# Mutations at the interface of a minibinder and a Bacillaceae spore coat protein

Target, a Bacillaceae spore coat protein or one domain of it: MSNARRESSSIVVDIVREIANAQRDISSECCATSAEQSINDLLGNFGGSAGFDTVPICLYNDLGGIFRGYGVAPGATPGTLGPVAASYYFRVKAVYDDDAAVLELLRSPADITLIPDGIDDQIVTGLAATGLCFTVDLTKFAHITTLPAISAFLTGTTGTTV

Starting minibinder, 83 residues: DSVEVEFSGDHEVEIEIDKENRKVVITVELEGDGEVELELEQDEDGLKYEIKLIIGDDSENVYEILEEMKDASLKILAWIANN

A model of the two together, with the target as the first chain:
Amino acid sequence: MSNARRESSSIVVDIVREIANAQRDISSECCATSAEQSINDLLGNFGGSAGFDTVPICLYNDLGGIFRGYGVAPGATPGTLGPVAASYYFRVKAVYDDDAAVLELLRSPADITLIPDGIDDQIVTGLAATGLCFTVDLTKFAHITTLPAISAFLTGTTGTTV
Amino acid sequence: DSVEVEFSGDHEVEIEIDKENRKVVITVELEGDGEVELELEQDEDGLKYEIKLIIGDDSENVYEILEEMKDASLKILAWIANN
Repeated sequence: MSNARRESSSIVVDIVREIANAQRDISSECCATSAEQSINDLLGNFGGSAGFDTVPICLYNDLGGIFRGYGVAPGATPGTLGPVAASYYFRVKAVYDDDAAVLELLRSPADITLIPDGIDDQIVTGLAATGLCFTVDLTKFAHITTLPAISAFLTGTTGTTV
Repeated sequence: DSVEVEFSGDHEVEIEIDKENRKVVITVELEGDGEVELELEQDEDGLKYEIKLIIGDDSENVYEILEEMKDASLKILAWIANN
């Protein structure tokens, strides 16, 4: 008899949920104990609260194509919208109903290319939270890549410049 | 009084308008059973939006579709404000 562990074709959902939970736990004050964290307390809890807060992810469809997500920037004046921006790198904000996620675009403030034509065309240095969010069905992805944890909010910059 | 909006390509488009709440929801069907939905609402705090994407084929030009949806939503909201 197999273990009660459930095998699922939704490995992406499971990983994204774990990331979301880990990122949420970091927002709590924590210095009461030494971190007994997985090796991937890559969320940066190594002796201070100034650690990393985000695990960037990339998502791939079942044909091996890398997914490009989208958001709409705020306009220069109230009541307007800016351009559509895109990214291959995301921060997980929430997971709903077992399989839907709210993702936030990660982009470098130095990157002036709003719609990168491939992951090779996107600047990855200094990826920061943009505040540009979209909802997606996680069951449509076959593969996820997680990157080393970063500080997406440490500069005090909101993700509003794209 | 009326407002005209245009979408390129051969996509099925659905538009829902709520004049009292100054809200527009546009849904465009993508190839491969995908879908993109843009909700745009004007309230006292400013312009709010929400994007929901169901993955279709990655060869599809989603950003151009989304720009058209944005432009259409803004035209409709302007029409609501003047009527």

The site comprised target strands bearing Phe67 to Gly71 and Phe134 to Asp137, together with nearby loops, including Gly79 to Val84. The binder's fourth strand paired with target Thr135 through the backbones of Ile51 and Leu53, while its first helix lay across target Tyr70, Val84 and Leu81. All structures and binding effects were computed rather than measured, and may be mistaken.

## The helix and pairing strand around target Tyr70

Following Y63L, the complex showed impaired predicted binding. Binder Tyr63, in the helix, had rested against target Tyr70 and Ile115, and the mutant could not be placed reliably. The smaller leucine may have covered this patch too poorly for the starting interface to compensate. The parent sequence was retained.

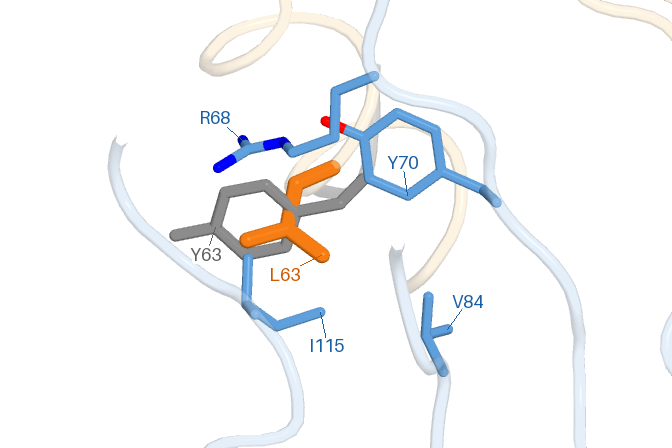
Y63L beside target Arg68, Tyr70, Val84 and Ile115, with the old side chain gray, the new one orange and target residues blue. In every panel, a dashed line is a polar contact in that particular model; the text counts only contacts that most of the models share.

L53S with L66P appeared strongly detrimental to predicted binding. Binder Leu53 had touched target Phe67, and binder Leu66 had met target Tyr70 and Val84. Serine offers little hydrophobic surface and proline disrupts helices, so either could explain why no dependable binding mode emerged. Neither was kept.

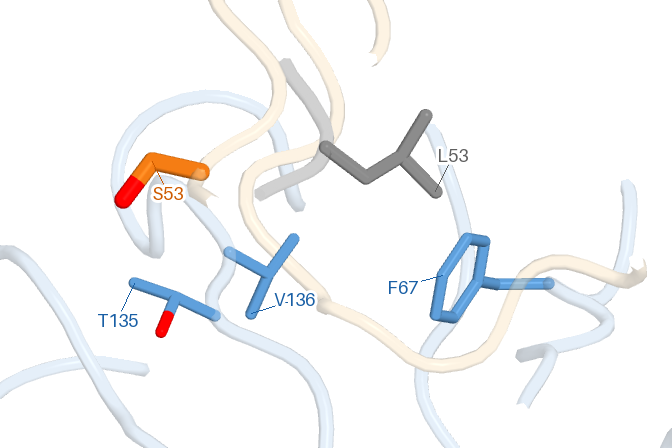
L53S, laid onto the earlier design's pose, near target Phe67, Thr135 and Val136.

E60D left the binder about equally good in the prediction. Glu60, in a binder loop, had made no persistent contact. The shorter aspartate formed a salt bridge and a backbone hydrogen bond with target Arg68, but binder Asp58 lost its hydrogen bond to target Asn61. These changes may have offset each other, and the parent sequence stood.

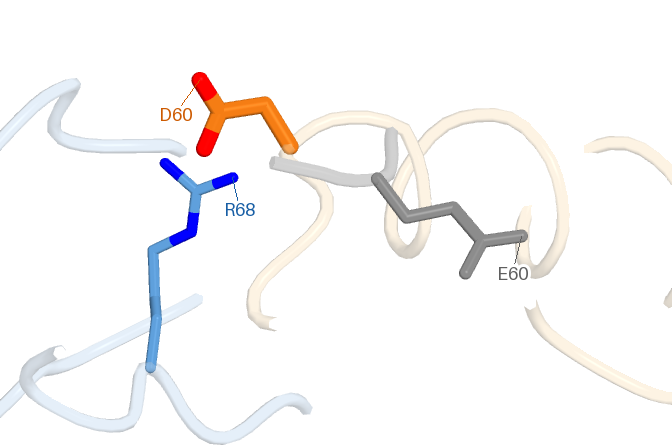
E60D and target Arg68, with the old binder laid onto the new pose.

Carrying V62M, the binder was impaired in computed binding relative to the parent sequence. Val62, in the binder helix, had leaned on target Tyr70. The longer methionine may have fitted poorly beside the ring, although the mutant's placement was too uncertain to show this. Valine was retained.

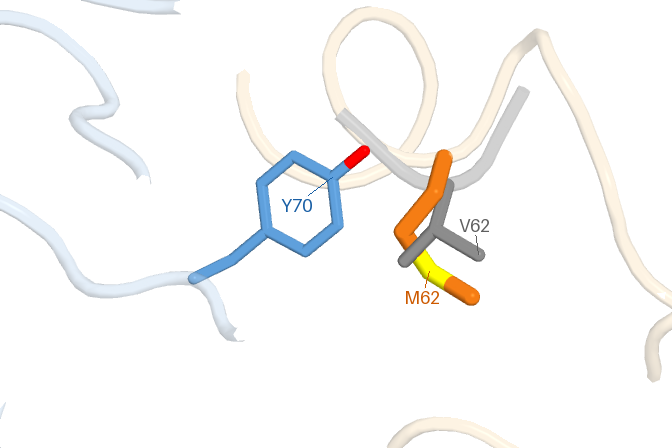
V62M beside target Tyr70.

Applied to the parent sequence, I54G favored predicted binding and was carried forward. Ile54, in the binder's pairing strand, had only grazed target Lys140, and glycine made no lasting contact. Neighbouring Leu53, however, gained packing against target Gly69, Tyr70 and Phe134, while binder Asp58 lost its bond to target Asn61. Removing a branched side chain perhaps let the strand settle more closely.

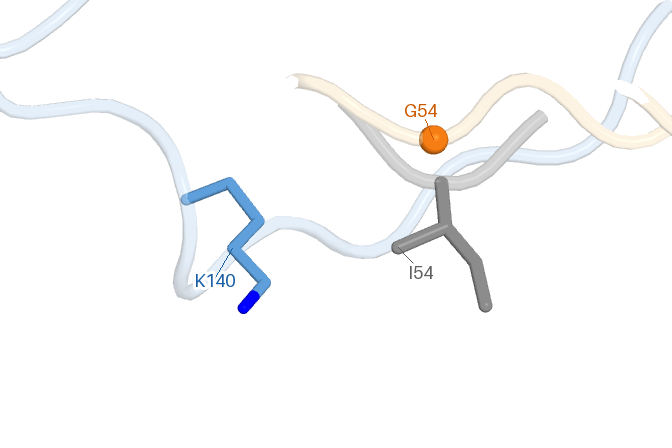
I54G beside target Lys140.

Taken together, I51G and L66D appeared to disfavor modelled binding severely. Binder Ile51 had covered target Gly71 and Phe134, and binder Leu66 had covered target Tyr70 and Val84. No reliable complex was obtained. Stripping the strand's side chain or burying a charge beneath the helix could each have been responsible, and both mutations were dropped.

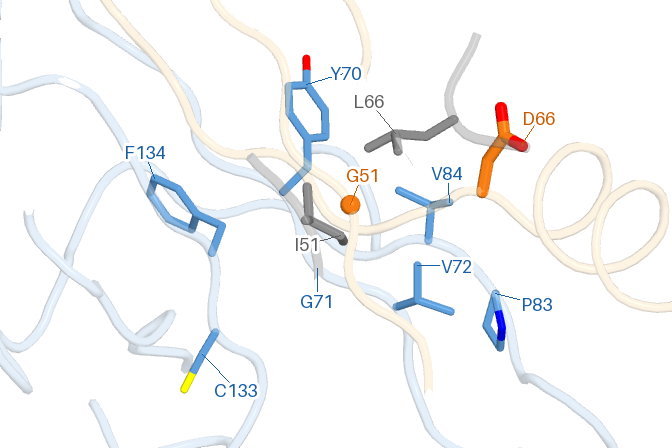
I51G and L66D, laid onto the earlier design's pose, near target Tyr70, Gly71, Val84 and Phe134.

## The surface from target Leu81 to Phe141

Following L40E and E60P, the complex showed greatly impaired predicted binding, and the pair was discarded. In the parent sequence, Leu40 of the third strand touched target Leu81, and the Glu60 backbone now bonded to target Arg68. The mutant's position was unresolved. A carboxylate beside a hydrophobic residue and a stiffened loop were both plausible causes.

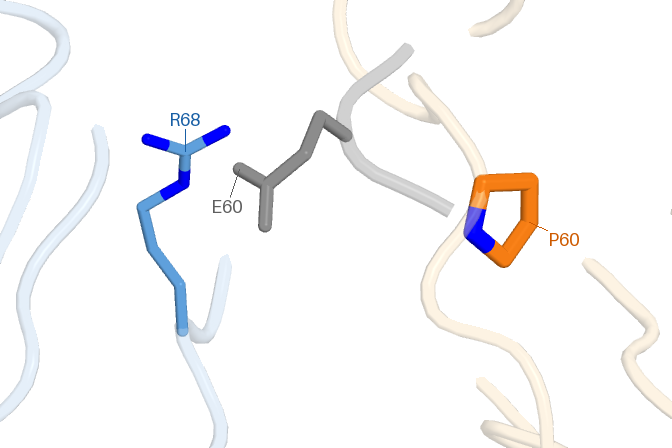
E60P, laid onto the earlier design's pose, near target Arg68.

L66F appeared highly detrimental to computed binding and was not kept. Binder Leu66 had fitted against target Tyr70 and Val84, whereas the mutant had no well-defined placement. Because phenylalanine is also hydrophobic, the result suggested a requirement for leucine's size and shape, consistent with the designs containing proline or aspartate here.

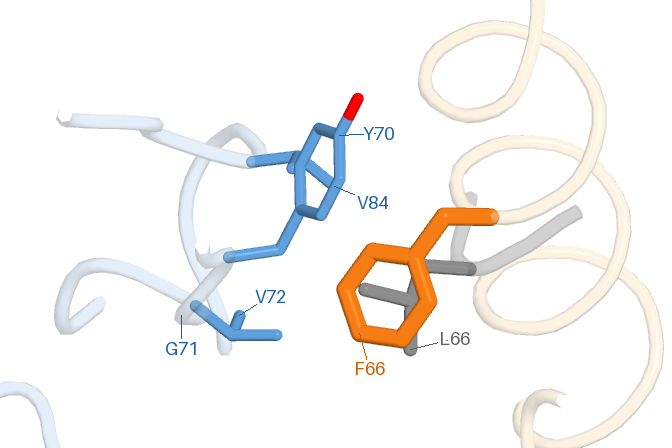
L66F among target Tyr70, Gly71, Val72 and Val84.

I55N with K70Q left a binder expected to be much weaker. Ile55, in the binder loop, had contacted target Phe67, Lys140 and Phe141. Lys70, in the binder helix, had lain along target Leu81 and bonded to the Gly82 backbone. Either amide might have sacrificed nonpolar contact, but no trustworthy structure showed how. The parent sequence was retained.

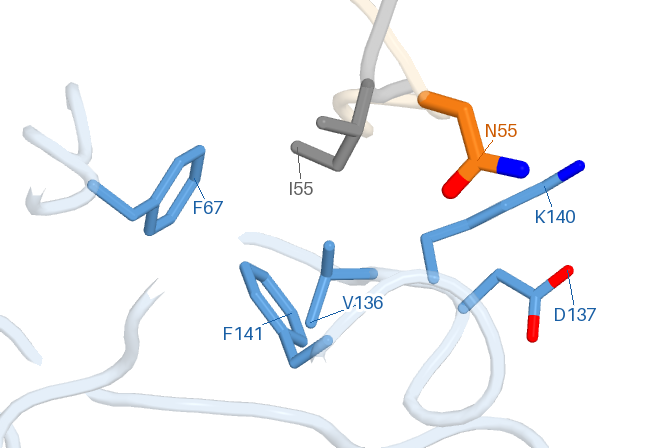
I55N, laid onto the earlier design's pose, near target Phe67, Val136, Lys140 and Phe141.

Carrying K52N and E60Q, the binder was impaired in predicted binding relative to the parent sequence. Binder Lys52 had rested on target Thr135, which the shorter asparagine scarcely reached, and binder Gln60 lacked the backbone bond to target Arg68. Binder Leu53 lost target Phe67, while binder Leu66 exchanged target Tyr70 for Val72. This suggested a wider shift in packing, attributable to neither mutation alone. Neither was adopted.

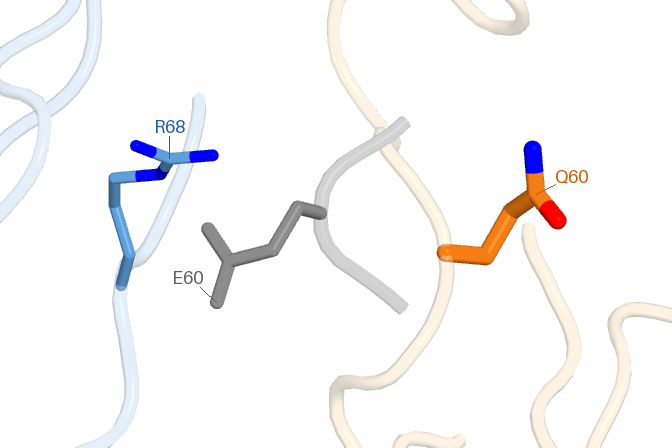
E60Q beside target Arg68.

Applied to the parent sequence, Y49P and G56A strongly favored predicted binding, and both were carried forward. Binder Tyr49, in the fourth strand, had touched target Val72 and bonded to its backbone. Proline gave up that bond but nestled against target Val72, Ala73, Pro74 and Leu81. In the binder loop, where Gly56 had lacked a stable contact, alanine met target Asn61, Lys140 and Phe141 and bonded to Asn61 through its own backbone.

Binder Asp58 also gained a salt bridge with target Arg68 and a hydrogen bond to target Tyr70. Binder Leu53 lost its contact with that tyrosine, and binder Ile55 loosened from target Lys140 and Phe141. Compact nonpolar residues may have improved the fit at both ends of the strand, although their contributions were not separated.

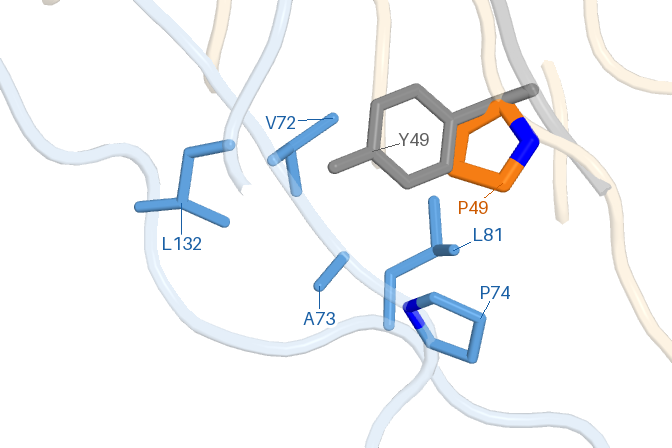
Y49P among target Val72, Ala73, Pro74, Leu81 and Leu132.

## The binder loop and adjoining helix

Taken together, H11Y and Y63L appeared roughly binding-neutral in the prediction and were not adopted. Binder loop position 11 made no consistent target contact with either side chain. Binder Leu63 preserved the tyrosine's contacts with target Tyr70, Val84 and Ile115, which may explain the tolerance, although binder Leu66 lost its contact with target Val84.

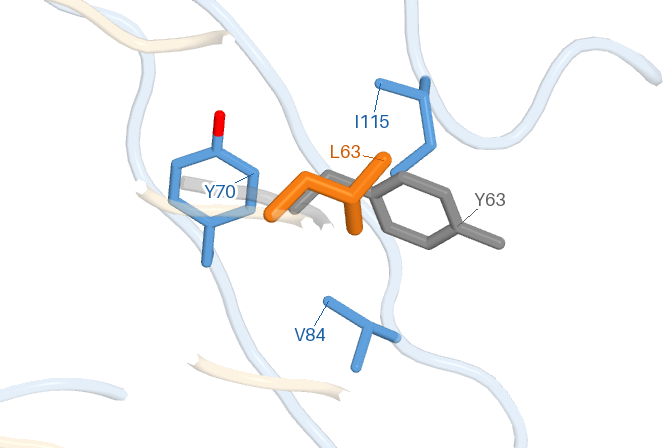
Y63L beside target Tyr70, Val84 and Ile115.

Following I55V and A56L, the complex showed essentially unchanged computed binding. Binder Ile55 was by now only loosely engaged, and valine merely brushed target Phe67. Binder Leu56 kept the backbone bond to target Asn61 without alanine's packing, and binder Asp58 lost its bond to target Tyr70. The lost contacts did not account for the neutral result and may have been dispensable. The parent sequence stood.

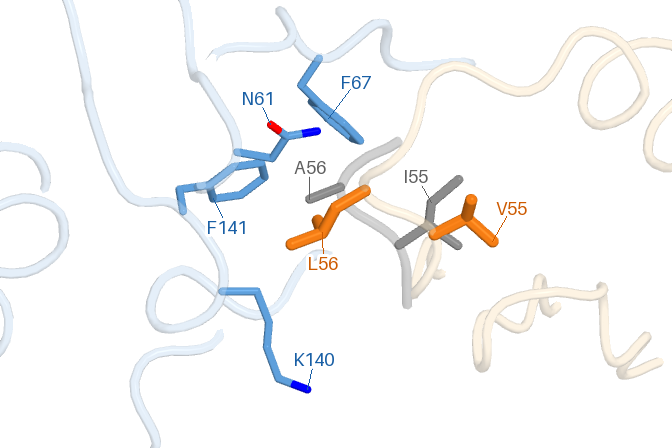
A56L and I55V near target Asn61, Phe67, Lys140 and Phe141.

Y63L alone left a binder predicted to be about as good as the parent sequence, which was retained. Leucine again reached target Tyr70, Val84 and Ile115, as tyrosine had. Since the same mutation had been unfavorable in the starting design, the intervening changes had probably made the interface less dependent on this aromatic ring.

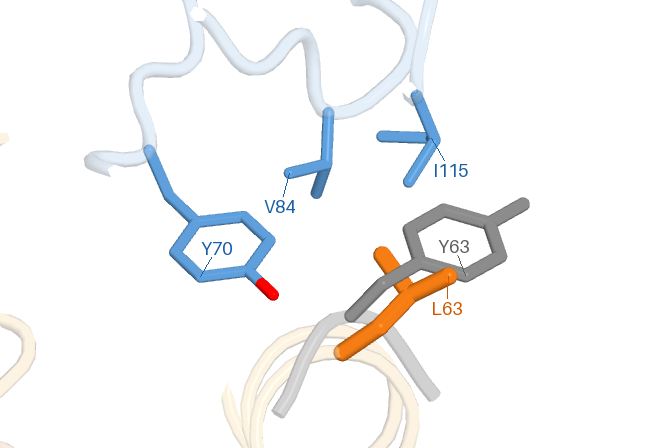
Y63L with target Tyr70, Val84 and Ile115.

Carrying D58S, the binder was about unchanged in modelled binding relative to the parent sequence. Binder Asp58 had formed a salt bridge with target Arg68 and had both touched and bonded to target Tyr70. Serine instead lay against target Arg68 and hydrogen-bonded to the backbones of target Ile66 and Arg68. One polar arrangement apparently substituted for another, and aspartate was kept.

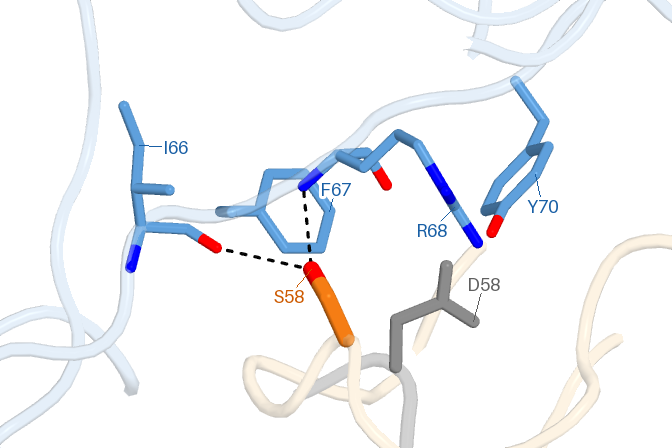
D58S near target Ile66, Phe67, Arg68 and Tyr70.

## The target loop from Leu81 to Val84

Taken on its own, L38F appeared approximately neutral for predicted binding and was not carried forward. Leu38, in the binder's third strand, had hardly reached target Val72, whereas the larger phenylalanine pressed against target Val72 and Leu81. The contacts did not explain why this added packing brought no clear benefit.

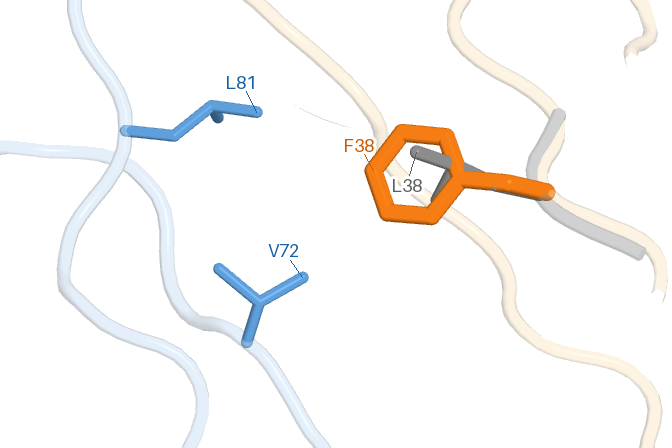
L38F beside target Val72 and Leu81.

Applied to the parent sequence, E67I and K70S strongly disfavored predicted binding and were discarded. In the binder helix, Glu67 had lain on target Val84 and bonded to its backbone, while Lys70 had lain on target Leu81 and bonded to the Gly82 backbone. The replacements lost those bonds and kept only glancing contact. Binder Asp58 also switched its hydrogen bond from target Tyr70 to Tyr88. Isoleucine's side chain cannot hydrogen-bond and serine was probably too short, but neither effect was isolated.

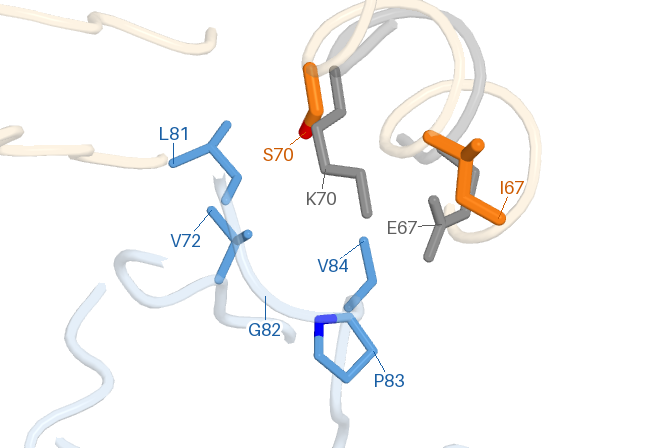
K70S and E67I near target Leu81, Gly82, Pro83 and Val84.

## The interface as a whole

The best design carried Y49P, I54G and G56A. It had a confidently modelled interface and was predicted to bind far better than the starting design.

Final sequence: DSVEVEFSGDHEVEIEIDKENRKVVITVELEGDGEVELELEQDEDGLKPEIKLGIADDSENVYEILEEMKDASLKILAWIANN

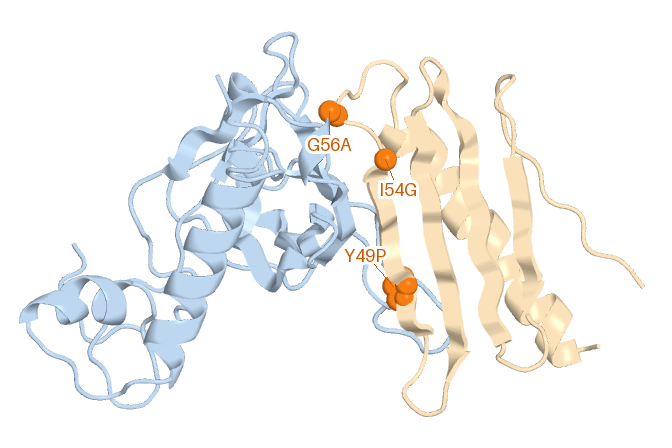
The whole final complex, with the target pale blue, the binder pale orange and side chains that differ from the start as orange spheres.

The predictions favored a binder strand paired with target Thr135, with hydrophobic Ile51 and Leu53 covering target Phe134 and Phe67. Compact residues suited the surrounding binder positions: glycine at 54 and, as a pair, proline at 49 and alanine at 56. In the binder helix, Val62 and Leu66 were preferred against target Tyr70. Long polar side chains at 67 and 70, never varied singly, reached the target's backbone, while binder Leu40, Leu47 and Leu74 surrounded target Leu81.

In the best design's background, the predictions tolerated tyrosine or leucine at binder position 63, aspartate or serine at 58, and leucine or phenylalanine at 38. They argued against the bulkier methionine at 62 and phenylalanine at 66. On the less direct evidence of paired mutations, they also disfavored polar or charged residues at hydrophobic contacts, glycine at 51, proline within the helix, and replacement of the side chains that bonded to the target's Gly82 and Val84.